# Fitting a nanobody to a Ditrysia reverse transcriptase

The landmark of this site is a helical glutamine that hydrogen-bonds to both CDR1 and CDR2 of the starting nanobody. It belongs to our target, a reverse transcriptase from Ditrysia.

Target: MYLAEQNCLVLNPTKSKFIVLGSKKQVSSILSATPEIKIMGENIQRVETARNLGLTMDPELRFEMHIGNVIRNCFYRLKILYRFRQYLSEPLRRRLVDSLVLSRLNYCDVVYGPCLLSRTDRLIQRVQNACARFCFNIPRRSHVTSFLNDANILKMAARRDLHMATLLFGIFKKQSPKYLYDKIIWKQDNARYSLHPTTNPLSMPSYRTSAFRGSFKFRATRCWNCIPPPCRSKNSKHGFKHVYIQYLLLHQKQR

Starting binder: QVQLQESGGGLVQAGGSLRLSCAASGYQFSDSLNAWYRQAPGKEREFVAAIASLGYTKYADSVKGRFTISRDNAKNTVYLQMNSLKPEDTAVYYCAANDPRSSYWAGYWGQGTQVTVSS

Nothing here is measured: every structure and outcome is computed. Numbering is sequential along each chain, not by an antibody scheme.

That glutamine is target Gln246, held by binder Ser53 and the backbone of binder Asp31. Its helix also presents His242, Ile245, Leu249 and Leu250. CDR2 extends toward target Pro228 and Pro230, while CDR3 reaches a patch around target Asp98, Phe136 and Ile153. All mutations are in the binder, and the starting design is the first running best.

## Round 1: threonine in place of Leu33, phenylalanine in place of Ala106

With these mutations applied, binding is presumably reduced. In CDR1, Leu33 rests against target Gln246 and Leu250, while CDR3's Ala106 has no stable partner. A short, polar threonine may cover that helix poorly, but the variant cannot be placed reliably, so either mutation could be responsible.

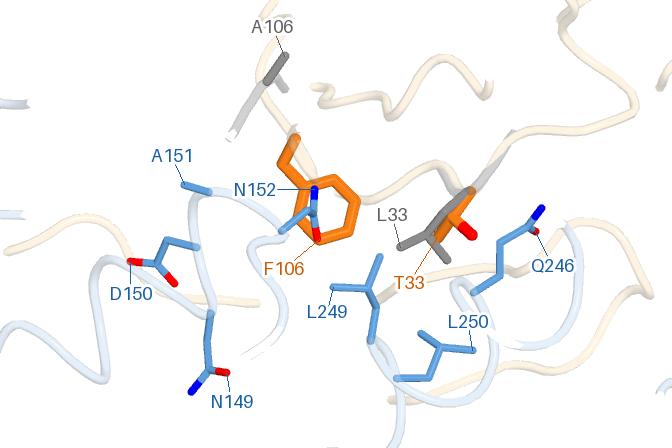
Threonine in place of Leu33 and phenylalanine in place of Ala106 (old gray, new orange), near target Ala151, Gln246 and Leu250 (blue). Only one of the repeated predictions is pictured each time, with dashes for its possible hydrogen bonds; a bond that most other predictions lack is treated as absent in the text.

## Round 2: isoleucine in place of both Leu33 and Tyr56, glutamine in place of Pro100

Our model suggests that this trio hinders recognition of the target. CDR2's Tyr56 lies against target Pro228 and Tyr247, and CDR3's Pro100 against target His242. Losing a flat ring or moving the branch point at 33 could spoil the fit, though no dependable pose shows how.

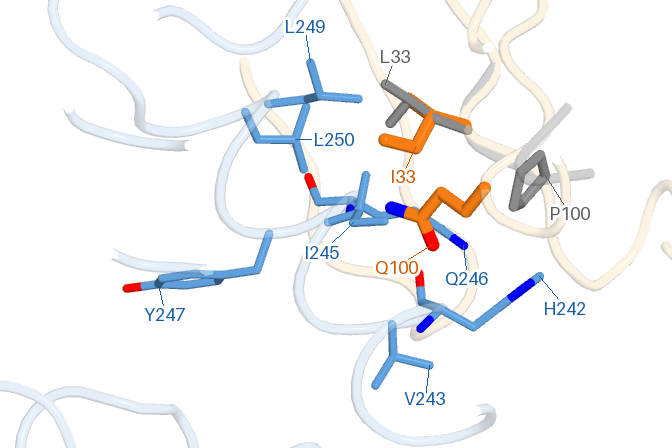
Isoleucine in place of Leu33 and glutamine in place of Pro100, near target His242 and Gln246.

## Round 3: methionine in place of Lys58, histidine in place of Tyr104, glutamine in place of Ala106

After these mutations, the binder is expected to lose affinity relative to the running best. CDR2's Lys58 hydrogen-bonds to the backbone of target Leu250, which methionine's side chain cannot do. CDR3's Tyr104 covers target Leu154, Leu162 and Ile245, a greasy surface that may suit histidine less. The new contacts are uncertain.

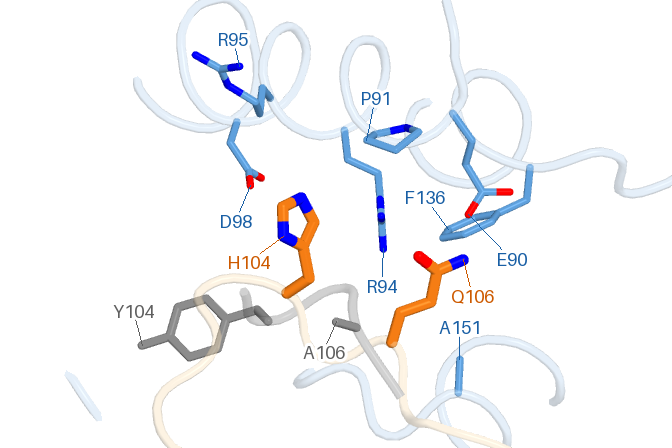
Histidine in place of Tyr104 and glutamine in place of Ala106, near target Arg94 and Ala151.

## Round 4: glutamine in place of Pro100, isoleucine in place of Ala106

Carrying this pair, the binder is greatly improved in predicted binding and becomes the running best. Gln100 keeps target His242 and adds Ile245, while Ile106 just grazes target Ala151.

The framework joins in too: binder Tyr37 hydrogen-bonds to target Asn152, and binder Glu44 and Phe47 meet target Pro139 and Asp150, respectively. Binder Lys58 loses its hydrogen bond, and binder Asn98 its packing. Removing proline may let CDR3 settle better, but neither mutation is tested alone.

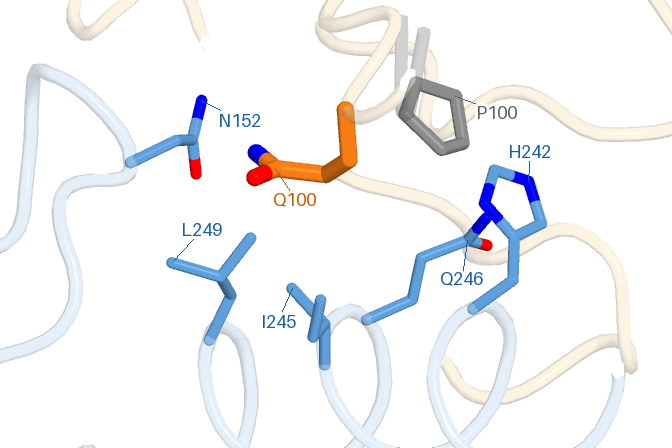
Glutamine in place of Pro100, near target His242 and Ile245.

## Round 5: glutamine in place of Leu33, aspartate in place of both Lys58 and Gln100

With these applied, binding is presumably much reduced. The outgoing residues all touch hydrophobic parts of the target helix, among them Ile245, Leu249 and Leu250. No reliable pose emerges, but stripping water from an amide and two carboxylates there would probably be costly.

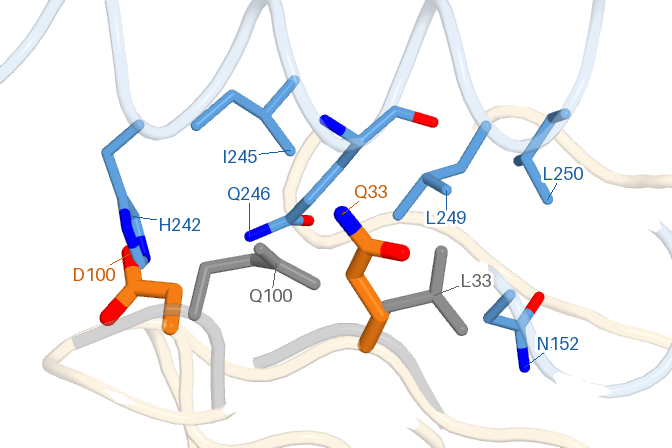
Aspartate in place of Gln100 and glutamine in place of Leu33, near target Ile245 and Leu250.

## Round 6: glutamine in place of Leu54, threonine in place of Lys58, tyrosine in place of Gln100

Our model suggests that this set severely hinders recognition. CDR2's Leu54 nestles against target Pro230, Cys231 and Val243, a nonpolar patch offering little to glutamine's amide. That is a plausible cause, but the variant's placement is unresolved and the other mutations may contribute.

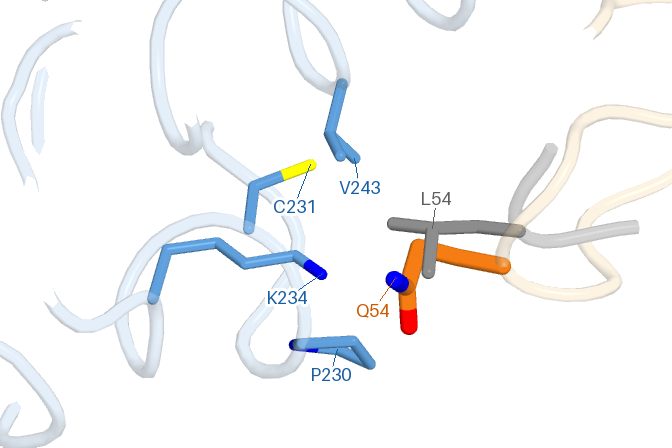
Glutamine in place of Leu54, near target Pro230, Cys231 and Val243.

## Round 7: asparagine in place of Asp31, tryptophan in place of Asn98, isoleucine in place of Trp105

After these mutations, a large loss in affinity is predicted. CDR3's Trp105 lies against target Arg94, Phe136 and Ile153 and hydrogen-bonds to target Asp98. Isoleucine has neither the ring nor the donor. Tryptophan may also crowd binder position 98, where asparagine only brushes the target. Without a trustworthy pose, both explanations remain guesses.

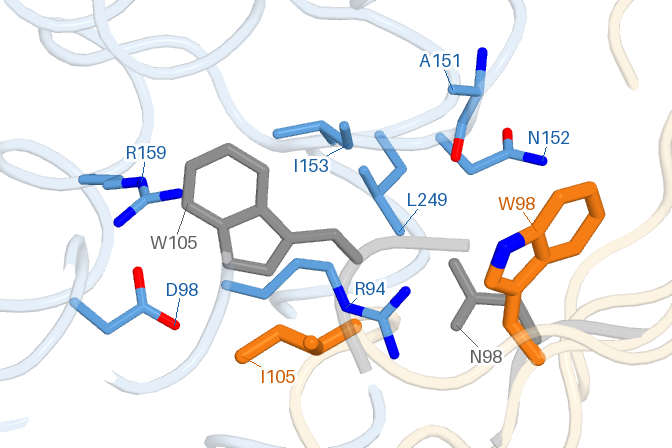
Isoleucine in place of Trp105 and tryptophan in place of Asn98, near target Asp98 and Asn152.

## Round 8: alanine in place of Lys58, threonine in place of Gly107

Carrying both, the binder is improved in modelled binding and takes over as the running best. Ala58 retains target Leu250 and adds Gln254, while CDR3's Thr107 skims target Asp150 and Asn152.

The whole binder shifts, perhaps because alanine lets CDR2 approach more closely. Its Phe47 meets target Lys253, its Ala52 meets target Leu250, and its Tyr59 backbone hydrogen-bonds to target Gln254. In exchange, binder Tyr37 gives up two hydrogen bonds and binder Glu44 leaves target Pro139.

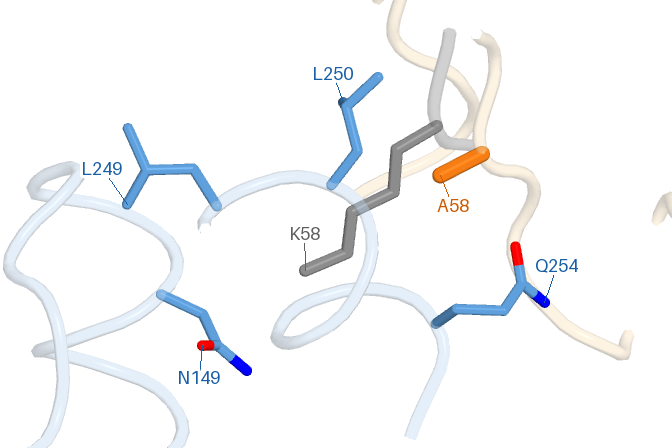
Alanine in place of Lys58, near target Leu250 and Gln254.

## Round 9: serine in place of Asp31, phenylalanine in place of Leu33, proline in place of Tyr56

With this trio applied, computed binding falls sharply. Ser31 keeps the backbone hydrogen bonds but stops packing against target His242, and Phe33 keeps leucine's partners. Pro56 abandons target Pro228 and Tyr247 for a glancing contact with Leu250. The binder shifts and loses its bond to target Gln254, possibly because proline distorts CDR2.

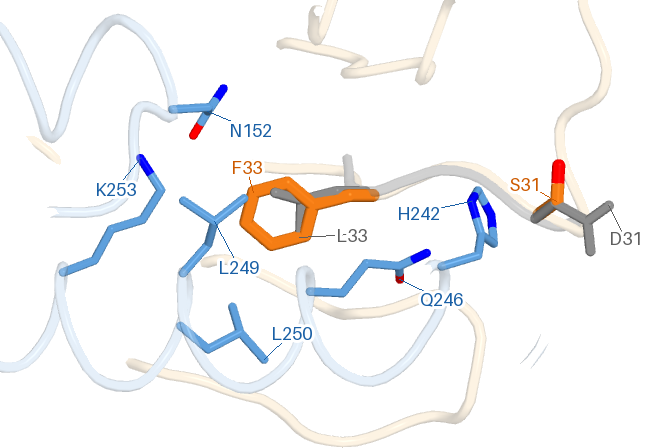
Phenylalanine in place of Leu33 and serine in place of Asp31, near target His242 and Gln246.

## Round 10: glycine in place of Asp31, phenylalanine in place of Leu54

Our model suggests that this pair strongly hinders recognition. Asp31 bonds to target His242 and Gln246 through its backbone, which glycine could make too flexible. Phenylalanine stays hydrophobic but may be too bulky for leucine's spot. There is no credible pose to separate these ideas.

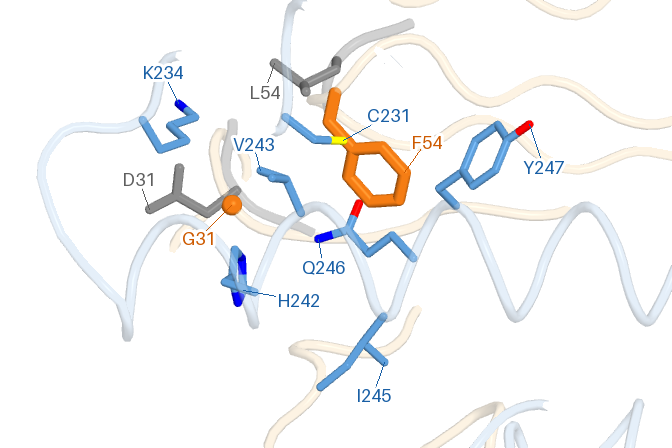
Phenylalanine in place of Leu54 and glycine in place of Asp31, near target Cys231 and His242.

## Round 11: isoleucine in place of Tyr56, threonine in place of Asn98, leucine in place of Trp105

After these mutations, expected affinity is far below the running best. Ile56 trades target Pro228 and Tyr247 for Leu250, while Thr98 preserves a hydrogen bond to target Asn152. In the running best, Trp105 now sits on target Ile245 and Leu249, which Leu105 scarcely reaches. The two lost rings seem the likeliest cause.

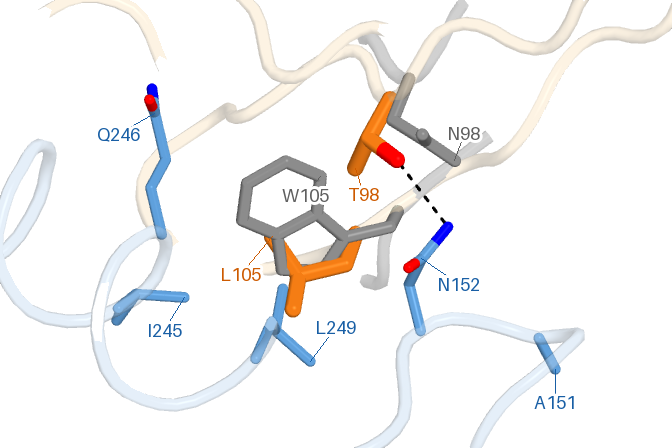
Leucine in place of Trp105 and threonine in place of Asn98, near target Asn152 and Ile245.

## Round 12: phenylalanine in place of Ala50, aspartate in place of Ser103

Carrying these, the binder is heavily impaired in predicted binding. CDR2's Ala50 lightly touches target Leu250 and Lys253, and a ring may not fit there. CDR3's Ser103 brushes target Arg94, so aspartate could in principle form a salt bridge. With no dependable pose, the contacts leave the loss unexplained.

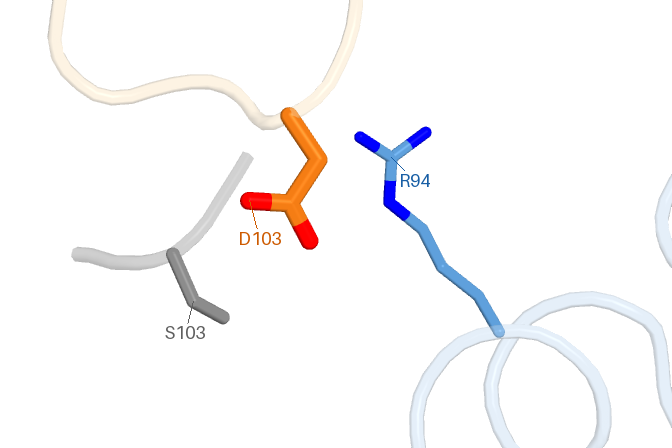
Aspartate in place of Ser103, near target Arg94.

## Round 13: phenylalanine in place of Tyr56, leucine in place of Gln100, tyrosine in place of Trp105

With these applied, binding is presumably enhanced, and all three enter the running best. Phe56 keeps target Pro228 and Tyr247 and adds Pro230 and Cys231. Leu100 exchanges a hydrogen bond to target His242 for packing against Gln246 and Leu249.

Tyr105 occupies tryptophan's earlier site on target Arg94, Phe136 and Ile153, hydrogen-bonding to Asp98. Binder Tyr104 also gains target Ile153. Nonpolar groups meet largely nonpolar surfaces and a donor meets a carboxylate, so each mutation could be helping.

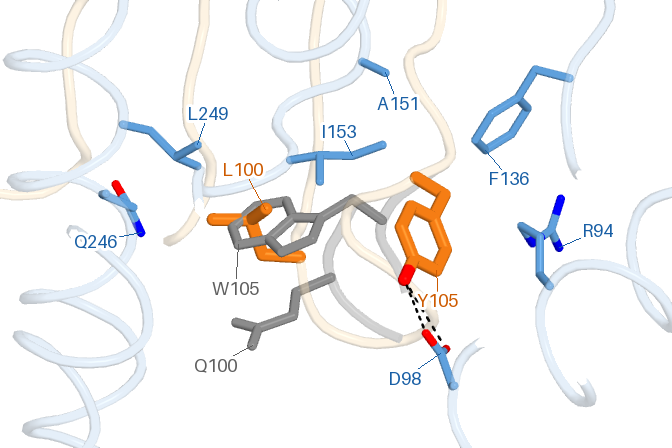
Tyrosine in place of Trp105 and leucine in place of Gln100, near target Asp98, Phe136 and Leu249.

## Round 14: isoleucine in place of Leu33, phenylalanine in place of Tyr59

Our model suggests that this pair hinders recognition. Ile33 loses target Leu250, although CDR2's Phe59 makes a backbone hydrogen bond to target Gln254. Binder Phe56, Tyr104 and Tyr105 lose target Pro230, Ile153 and Arg94, respectively, so small changes in shape seem to spread across the interface.

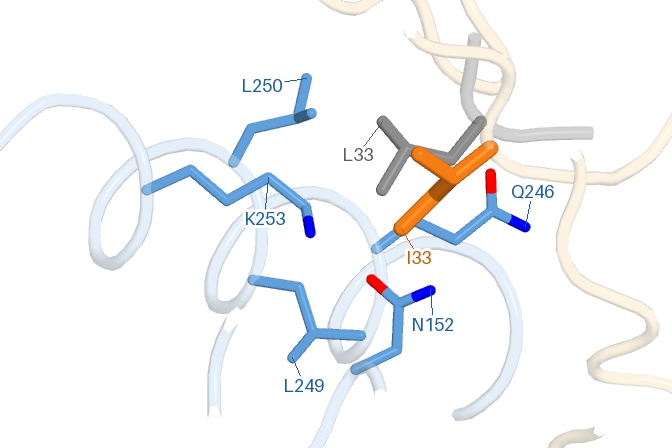
Isoleucine in place of Leu33, near target Gln246, Leu249 and Leu250.

## Round 15: histidine in place of Ala58, leucine in place of Tyr104

After these mutations, the binder is predicted to lose affinity. His58 adds target Lys253 to alanine's contacts. Leu104 gains a backbone bond to target Arg94 but forfeits tyrosine's packing on target Ile153 and its hydrogen bond to Arg159, losses that probably outweigh the gains.

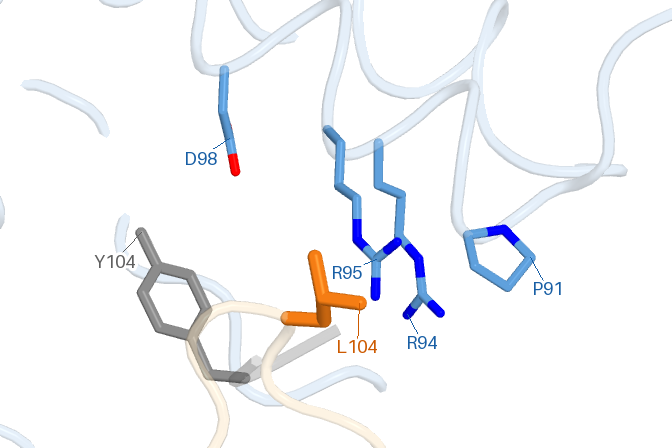
Leucine in place of Tyr104, near target Arg94 and Asp98.

## What this target wants

The best design overall comes from round 13 and is predicted to bind far better than the start. Its mutated residues are Phe56, Ala58, Leu100, Tyr105, Ile106 and Thr107.

Final binder: QVQLQESGGGLVQAGGSLRLSCAASGYQFSDSLNAWYRQAPGKEREFVAAIASLGFTAYADSVKGRFTISRDNAKNTVYLQMNSLKPEDTAVYYCAANDLRSSYYITYWGQGTQVTVSS

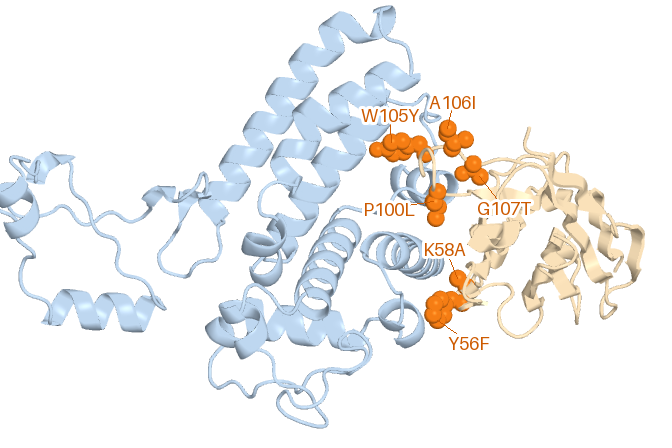
The final complex, with the target pale blue, the binder pale orange and mutated side chains as orange spheres.

The predictions favor hydrogen bonds to target Gln246 from binder Ser53 and the Asp31 backbone, surrounded by close nonpolar packing. On the binder, that means leucine at 33, 54 and 100, an aromatic ring at 56 and a small residue at 58. They also favor rings that can hydrogen-bond at 104 and 105, facing target Arg159 and Asp98.

Because the mutations come in groups, the cautions for individual binder positions are inferences. The predictions disfavor carboxylates against the hydrophobic helix face, extra bulk at 50 or 54, replacing Asp31 or Leu33, and aliphatic side chains at 56, 104 or 105.